# A nanobody interface on ribosomal protein uL24

The target was uL24 from Bacillota, a protein of the large ribosomal subunit. The modelled site covered several strands and the loops beside them, and the binder was a 115-residue nanobody.

Target sequence: MAVLHYKKGDEVVVLSGKDKGRHGKIQKVLPKDNAVVIEGINLAKKHAKPTKANPQGGVIDKSLPMDISKVMVICSGCNKPTRIRRDRAVDGALVRICRHCGRTLD

Starting nanobody: QVQLQESGGGLVQPGGSLRLSCAASGSISSYISHGWYRQPPGKQREWVATIFGADFTIYADSVKGRFAISRDNAKNTVYLQMNDLKPEDTAVYYCNAERGSVQSWGQGTQVTVSS

Modelled complex:
Amino acid sequence: MAVLHYKKGDEVVVLSGKDKGRHGKIQKVLPKDNAVVIEGINLAKKHAKPTKANPQGGVIDKSLPMDISKVMVICSGCNKPTRIRRDRAVDGALVRICRHCGRTLD
Amino acid sequence: QVQLQESGGGLVQPGGSLRLSCAASGSISSYISHGWYRQPPGKQREWVATIFGADFTIYADSVKGRFAISRDNAKNTVYLQMNDLKPEDTAVYYCNAERGSVQSWGQGTQVTVSS
């Protein structure tokens, strides 16, 4: 349910784990897994075996899903990580509000 | 393009303090975050601290309670106050600034904690 507060393109900071303190844009929201995929975050390295044709091999980086409990959205208005408050706009639509500056997170 | 310059490094005894400065060539208020990283001898660079906006700070567990990051927008400078320094804090310290996927890095300043 809280994962539905996050949208593709949101800038988020990582609050725990190996990527703590880093931030990036959400590439994908995974509601069934209560997770998000963040560009350049939670990278898993996969080593392609060296061959004579490619003696260097290769390192393949893939951003893995990260539980939303480990992230916090960054308000574009005040540049602070914030918990999201939801409220109704004048037209009745639910919007996401920064708890620090009161600006919408859109 | 902002350019970053660290200063304030040096030799200090265990238990001592240092204040690192990171001066920027342009306005730091246009960046999402500013941070400090360090590279200990023979180890990979590791994250130390980040500041978002004026006063939202987050620290690596190894320095929490001993280090304080801050910023002064009028001086276009980010600081790292390092207290109760230990030999394991010995490293080259780098500051950075981030806006989305765009990063700027300083050249680094050496901090050595030794008796």
């Amino acid at each position: 349910m809280a994962v539905l507060h996050y949208k593709k393109g949101d800038e988020v900071v990582v609050l725990s784990g190996k990527d703590k303190g880093r931030h990036g844009k959400i590439q994908k929201v995974l509601p069934k897994d209560n997770a998000v995929v963040i560009e350049g975050i939670n990278l898993a390295k996969k080593h392609a075996k060296p061959t004579k044709a490619n003696p260097q091999g290769g390192v393949i980086d893939k951003s893995l899903p990260m539980d939303i409990s480990k992230v916090m959205v960054i308000c574009s208005g005040c540049n602070k990580p914030t918990r999201i408050r939801r409220d109704r706009a004048v037209d009745g639509a639910l919007v996401r509000i920064c708890r620090h500056c009161g600006r919408t997170l859109d | 393009q902002v350019q970053l310059q660290e200063s304030g490094g040096g030799l200090v005894q265990p238990g001592g303090s240092l204040r690192l400065s990171c001066a920027a060539s342009g306005s730091i208020s246009s960046y999402i975050s500013h941070g400090w990283y360090r590279q200990p001898p023979g180890k990979q660079r590791e994250w130390v601290a980040t500041i978002f906006g004026a006063d939202f700070t987050i620290y690596a567990d190894s320095v929490k309670g001993r280090f304080a990051i801050s910023r002064d927008n009028a001086k276009n400078t980010v600081y790292l106050q390092m207290n109760d320094l230990k030999p394991e804090d010995t490293a080259v310290y780098y500051c950075n600034a981030e806006r989305g996927s765009v990063q700027s890095w300083g050249q680094g300043t050496q901090v050595t904690v030794s008796s």

Numbering runs sequentially along each chain, not by an antibody scheme. All structures and changes in binding described here were computed, and none was measured.

The site comprised target strand residues E11, V13, V14, G21, H23, K25 and I74, with L15, K20 and C78 to P81 in loops. Each step made substitutions in the working design, the best nanobody up to that point, and was compared with it.

## CDR1 and the target strands

S33F was predicted to diminish binding. The binder's serine had hydrogen-bonded to target H23, and with phenylalanine the nanobody found no reliable placement. A large ring without a hydroxyl probably suited this polar contact poorly.

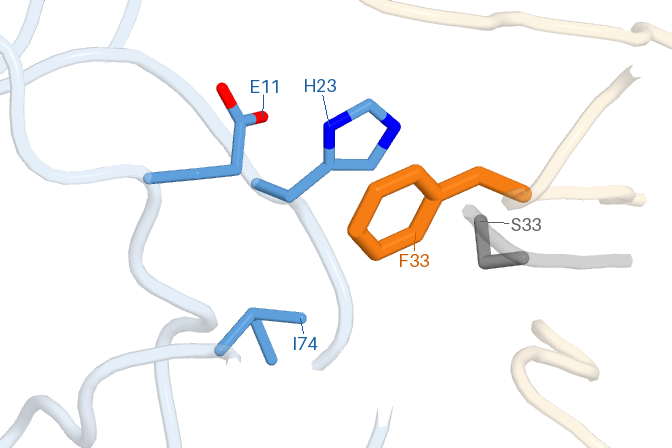
S33F near target E11, H23 and I74, with the old side chain gray, the new one orange and target residues blue. Each close-up shows one of several predicted models, with close polar atoms joined by dashes; only those that persist from model to model count as bonds in the text.

S33I was also disfavored by the calculation, again without a dependable model of the complex. Isoleucine is smaller than phenylalanine but equally unable to hydrogen-bond to target H23, suggesting that the position needed a hydroxyl, a small side chain, or both.

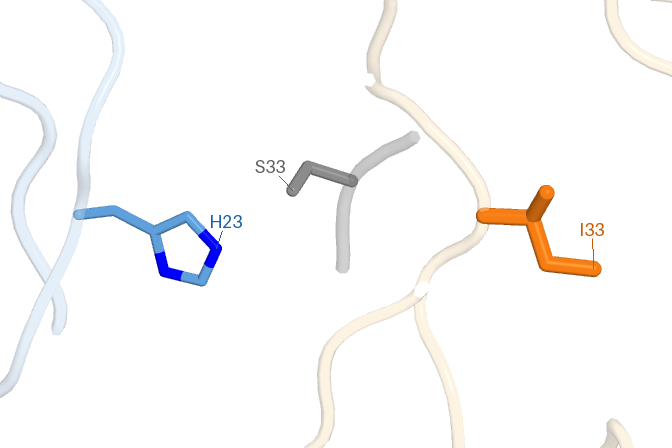
S33I beside target H23, with the variant laid onto the earlier design's pose.

## CDR2 and the target loops

T50S/D55P/I58T made a poorer predicted binder. In the nanobody, T50 had grazed target G21, D55 had formed a salt bridge with K80, and I58 had rested against L15 and K20. The variant could not be placed with confidence. Losing the charge, constraining the loop with proline or shrinking the nonpolar surface could each have contributed.

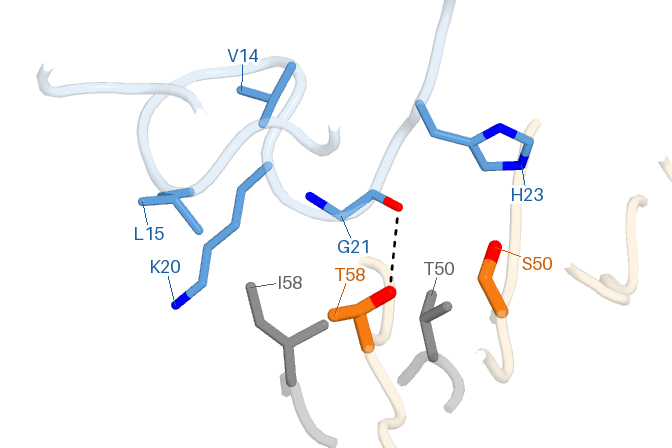
I58T and T50S near target V14, L15, K20, G21 and H23.

With F56L, predicted affinity was lower. The binder's phenylalanine had lain against target P81, and the leucine variant had no well-defined binding mode. Aromatic faces stack well on proline rings, which a branched aliphatic side chain may not have reproduced.

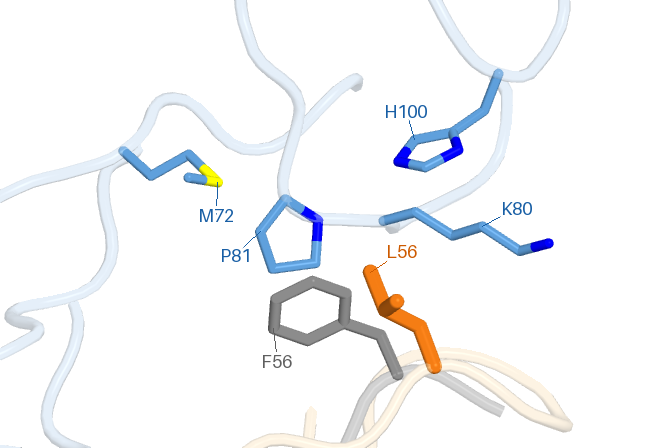
F56L near target M72, K80, P81 and H100.

## CDR3 and CDR1 at the rim

G100S was predicted to boost binding and was carried into the working design. The binder's glycine had brushed target E11 and H23, and serine added a light touch on K25. Elsewhere, the backbone hydrogen bond from binder G53 to target N79 disappeared. These contacts did not explain the gain, although serine may have steadied CDR3 by limiting backbone freedom.

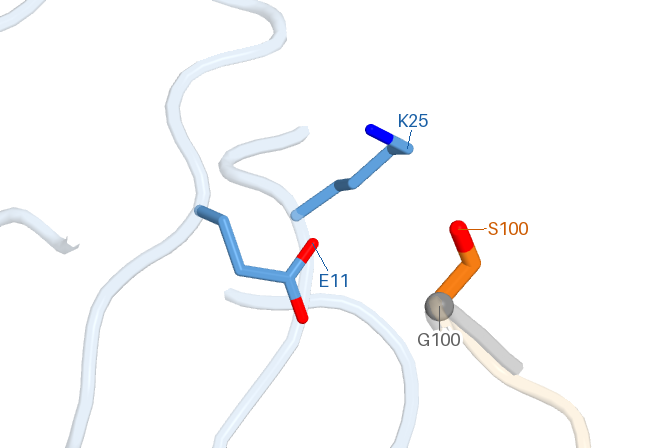
G100S near target E11 and K25.

S100W was strongly disfavored by the calculation. Where the binder's serine had skimmed target E11, H23 and K25, tryptophan left the complex without a credible arrangement. This polar edge apparently had room for a small side chain but not a bulky indole.

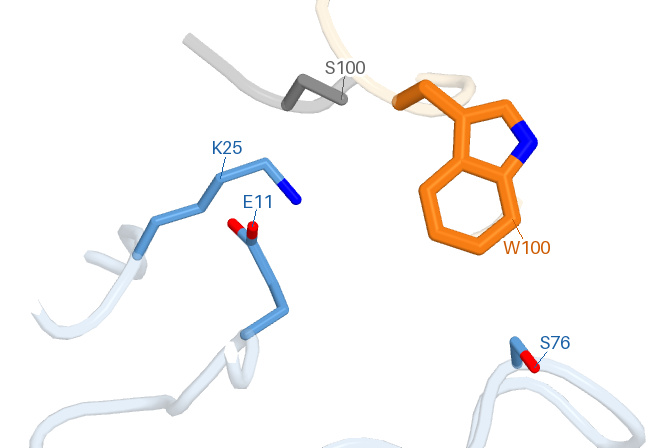
S100W near target E11, K25 and S76.

Y31K left predicted affinity essentially unchanged and was not kept. The binder's tyrosine had only grazed target N79, while lysine grazed both N79 and H23. Binder S30 and G53 gained backbone hydrogen bonds to N79, but I32 lost its packing against target H23 and I74. These shifts may have cancelled out.

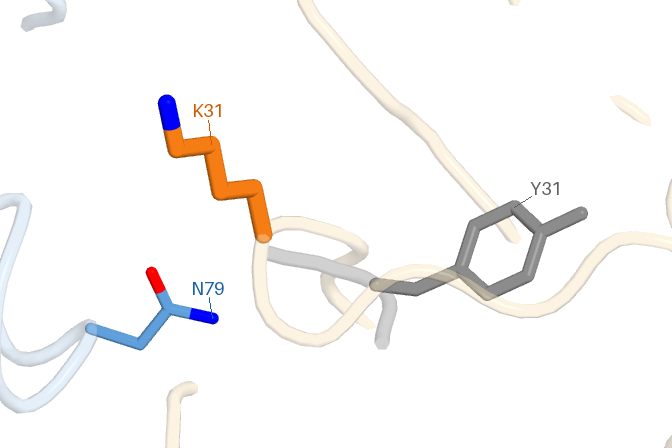
Y31K beside target N79.

## CDR2 and its neighboring loops

A54G/D55G/Q103L was predicted to diminish binding sharply, and no trustworthy complex emerged. Binder A54 and Q103 had made only marginal contact with target K80 and R22, respectively, whereas D55 had paired with the charge of K80. Adjacent glycines removed that carboxylate and may have loosened CDR2, but the substitutions could not be judged separately here.

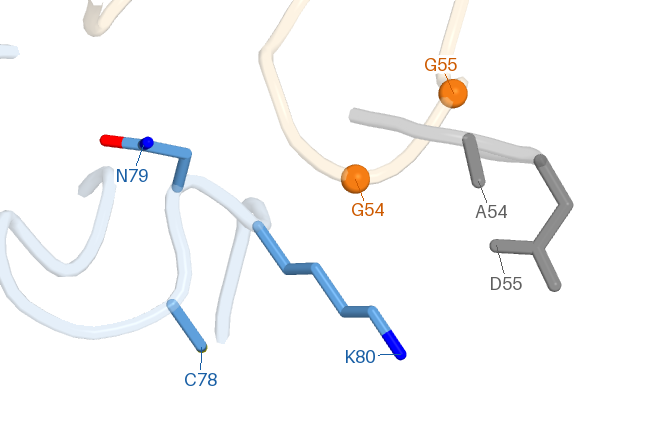
A54G and D55G near target C78, N79 and K80.

S33D/D55E/I58T gave a much poorer predicted binder, whose position on the target was uncertain. The substitutions altered the binder's hydrogen-bond partner for target H23, lengthened the acid facing K80, and replaced I58, which in the working design only brushed V13, V14 and G21. Retaining a negative charge at position 55 was not enough to preserve this combination's interface.

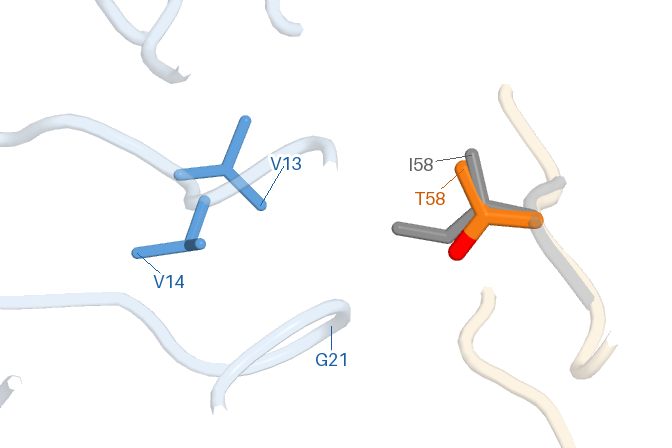
I58T near target V13, V14 and G21, with the variant laid onto the earlier design's pose.

Predicted affinity was far lower for Y31H/S33H/Y59V, which also lacked a convincing placement. Binder Y31 had lightly touched target N79, S33 had bonded to H23, and the backbone of Y59 had bonded to K20. Histidine may have been too large at position 33, consistent with the earlier replacements there, though the other substitutions could have shared the blame.

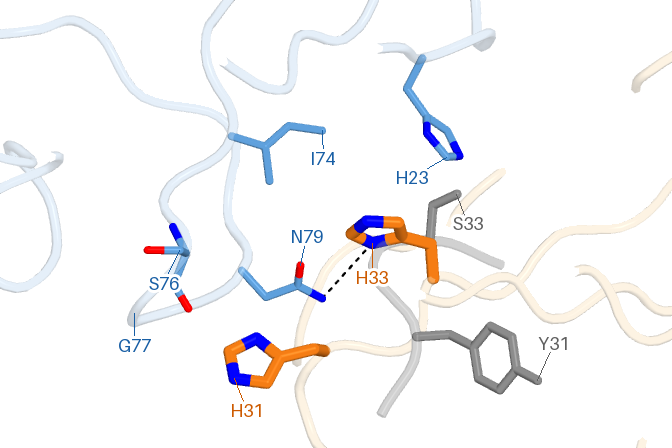
S33H and Y31H near target H23, I74, S76, G77 and N79.

A54G alone was heavily disfavored. The binder's alanine had scarcely reached target K80, yet without its methyl group the complex could not be modelled reliably. So slight a contact did not account for the loss. More plausibly, alanine helped shape CDR2, since glycine placed directly after binder G53 would make the loop more flexible. This substitution may also have sufficed for the loss seen with A54G/D55G/Q103L.

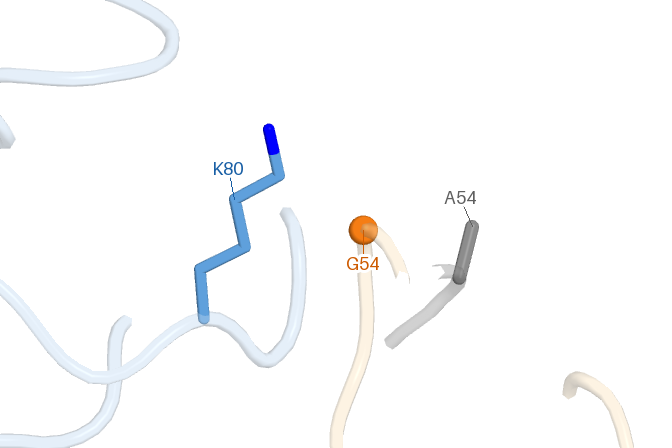
A54G beside target K80.

F52I was predicted to reduce binding greatly. The binder's phenylalanine had nestled among target V13, H23, I74 and P81, and isoleucine kept all of these except H23. Binder T50 gained packing on target G21, and I58 on L15 and K20, but the D55 salt bridge to target K80 broke. The flat ring probably spanned this patch and positioned CDR2 in a way that isoleucine could not.

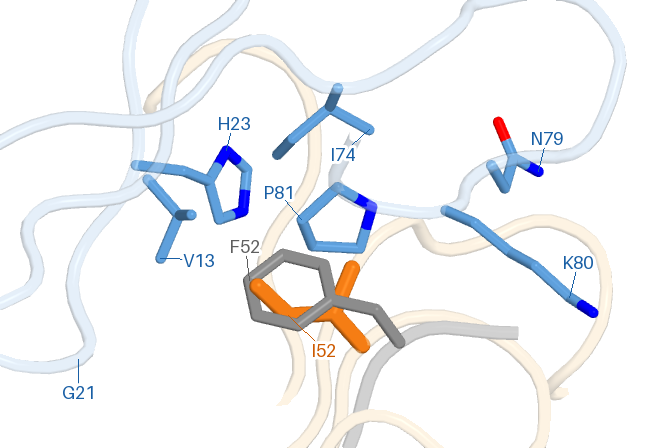
F52I among target V13, G21, H23, I74, N79, K80 and P81.

## CDR3 and target H23

V102T made a poorer predicted binder. Neither side chain at this nanobody position touched the target consistently, so the contacts offered no explanation. A hydroxyl in place of a methyl group may have affected how CDR3 folded.

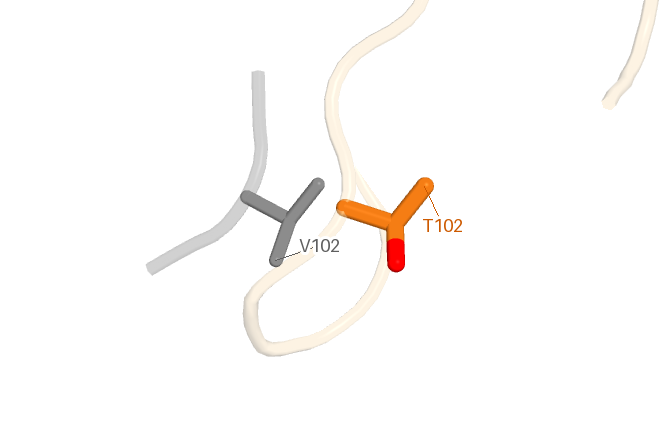
V102T, with no target residue close enough to be drawn.

E98P lowered predicted affinity. The binder's glutamate had both pressed against and hydrogen-bonded to target H23, while proline kept only the packing. The backbone bond between binder G53 and target N79 returned but evidently did not compensate. The missing bond to H23 was a likely cause, as was proline's restriction of the backbone.

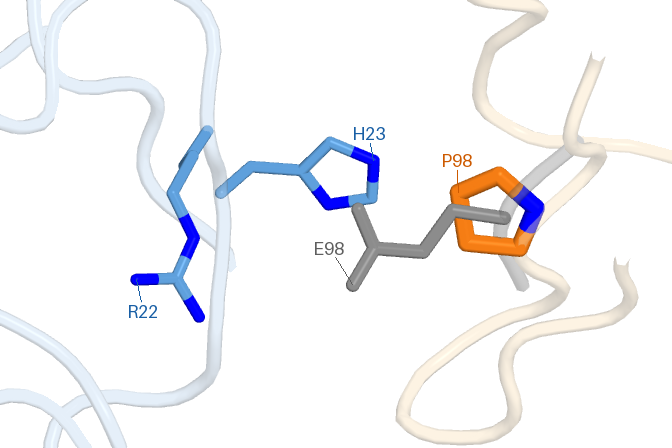
E98P near target R22 and H23.

## CDR2 and CDR3 across the hydrophobic patch

I58L was favored by the calculation and became part of the working design. Isoleucine had merely skirted target V13, V14 and G21, whereas leucine settled against L15. Binder F56 also gained packing against target K80. Moving the branch point outward probably improved the fit while keeping the position nonpolar.

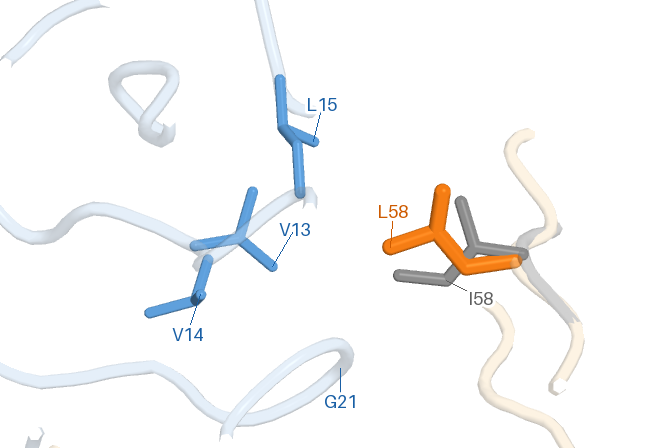
I58L near target V13, V14, L15 and G21.

F52W/L58Q/S101T was predicted to diminish binding substantially. Tryptophan retained the phenylalanine's contacts with target V13, H23, I74 and P81, but glutamine left L15 and only grazed P81. Binder S101 had hydrogen-bonded to the backbones of target H23 and E39, while threonine simply leaned on E39.

Elsewhere, binder Y37 and E98 gained hydrogen bonds to the backbones of target G21 and H23, and F56 reached target H100. However, the salt bridges from binder D55 to target K80 and from D61 to K20 were lost, along with the Y59 backbone bond to K20. Losing its hold on both lysines may have outweighed the binder's new contacts, though no single substitution could be held responsible.

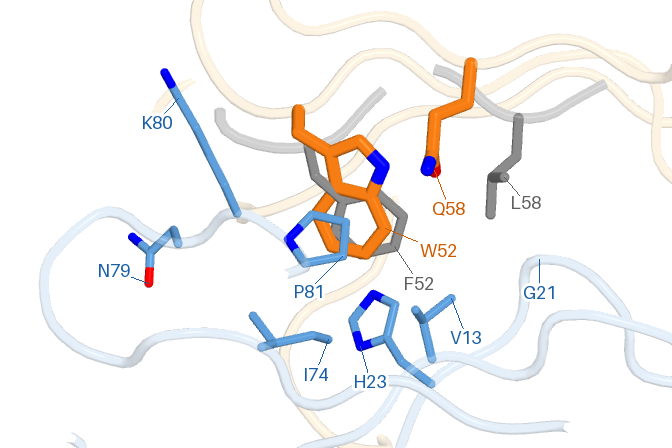
F52W and L58Q near target V13, G21, H23, I74, N79, K80 and P81.

H34L/E98S/R99S raised predicted affinity and was carried forward. Binder position 34 had no lasting target contact before or after. Serine at 98 gave up the glutamate's salt bridge to target R22 and its packing on H23, but preserved the hydrogen bond to H23. At 99, arginine had brushed target E11 and H23, and serine brushed only H23. No new contact explained the gain, and none of the substitutions was isolated. Together with E98P, the result suggested that hydrogen bonding at 98 mattered more than charge.

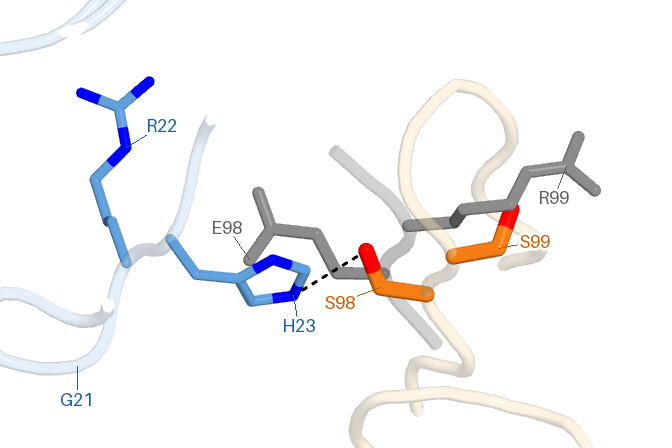
E98S and R99S near target G21, R22 and H23.

F52K gave a far poorer predicted binder. The contacts of binder F52 with target V13, H23, I74 and P81 vanished, and the nanobody took a different pose in which the lysine lay near the like charge of target R85. Burying a charge in the original, largely nonpolar patch was probably too costly.

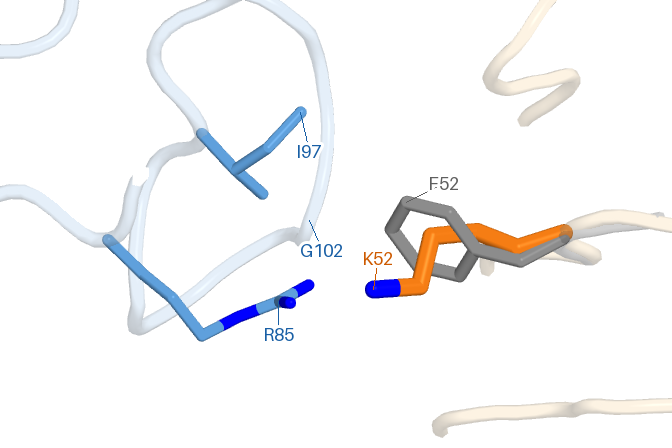
F52K near target R85, I97 and G102, with the old binder laid onto the new pose.

## The resulting interface

The best design overall carried H34L/I58L/E98S/R99S/G100S. Its predicted binding was far better than that of the starting nanobody, and its interface was modelled with moderate confidence.

Final nanobody: QVQLQESGGGLVQPGGSLRLSCAASGSISSYISLGWYRQPPGKQREWVATIFGADFTLYADSVKGRFAISRDNAKNTVYLQMNDLKPEDTAVYYCNASSSSVQSWGQGTQVTVSS

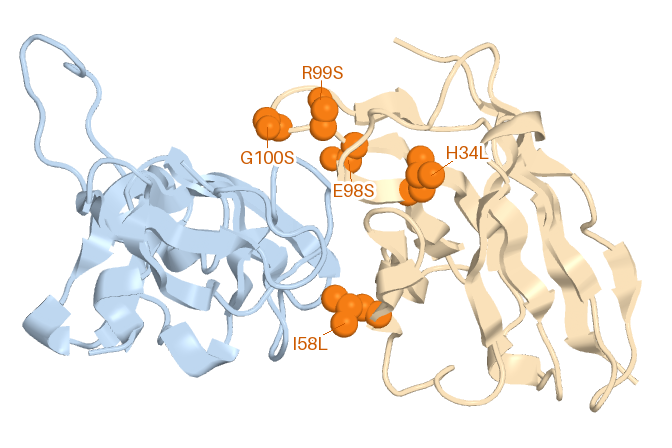
The whole final complex, with the target pale blue, the binder pale orange and side chains that differ from the start as orange spheres.

The predictions favored an aromatic core in CDR2, with binder F52 against target V13, H23, I74 and P81, and F56 against K80 and P81. Binder I32 added packing on target E11, H23 and I74, and W47 on K20 and G21. Leucine was preferred at binder position 58, although its contact with target L15 was not prominent in the final model.

Around this core, the favored design offered target H23 small hydrogen-bonding partners, S33 and S98, and met target K80 and K20 with the acids D55 and D61. Backbone hydrogen bonds ran from binder Y31 and G53 to target N79, and from Y59 to K20. Serine suited binder position 100.

The calculations argued against aliphatic replacements for binder F52 or F56, lysine at 52, large nonpolar groups at 33 or 100, glycine at 54, proline at 98 and threonine at 102. Every variant that changed D55 or lost its salt bridge was also disfavored, although other changes always accompanied that loss.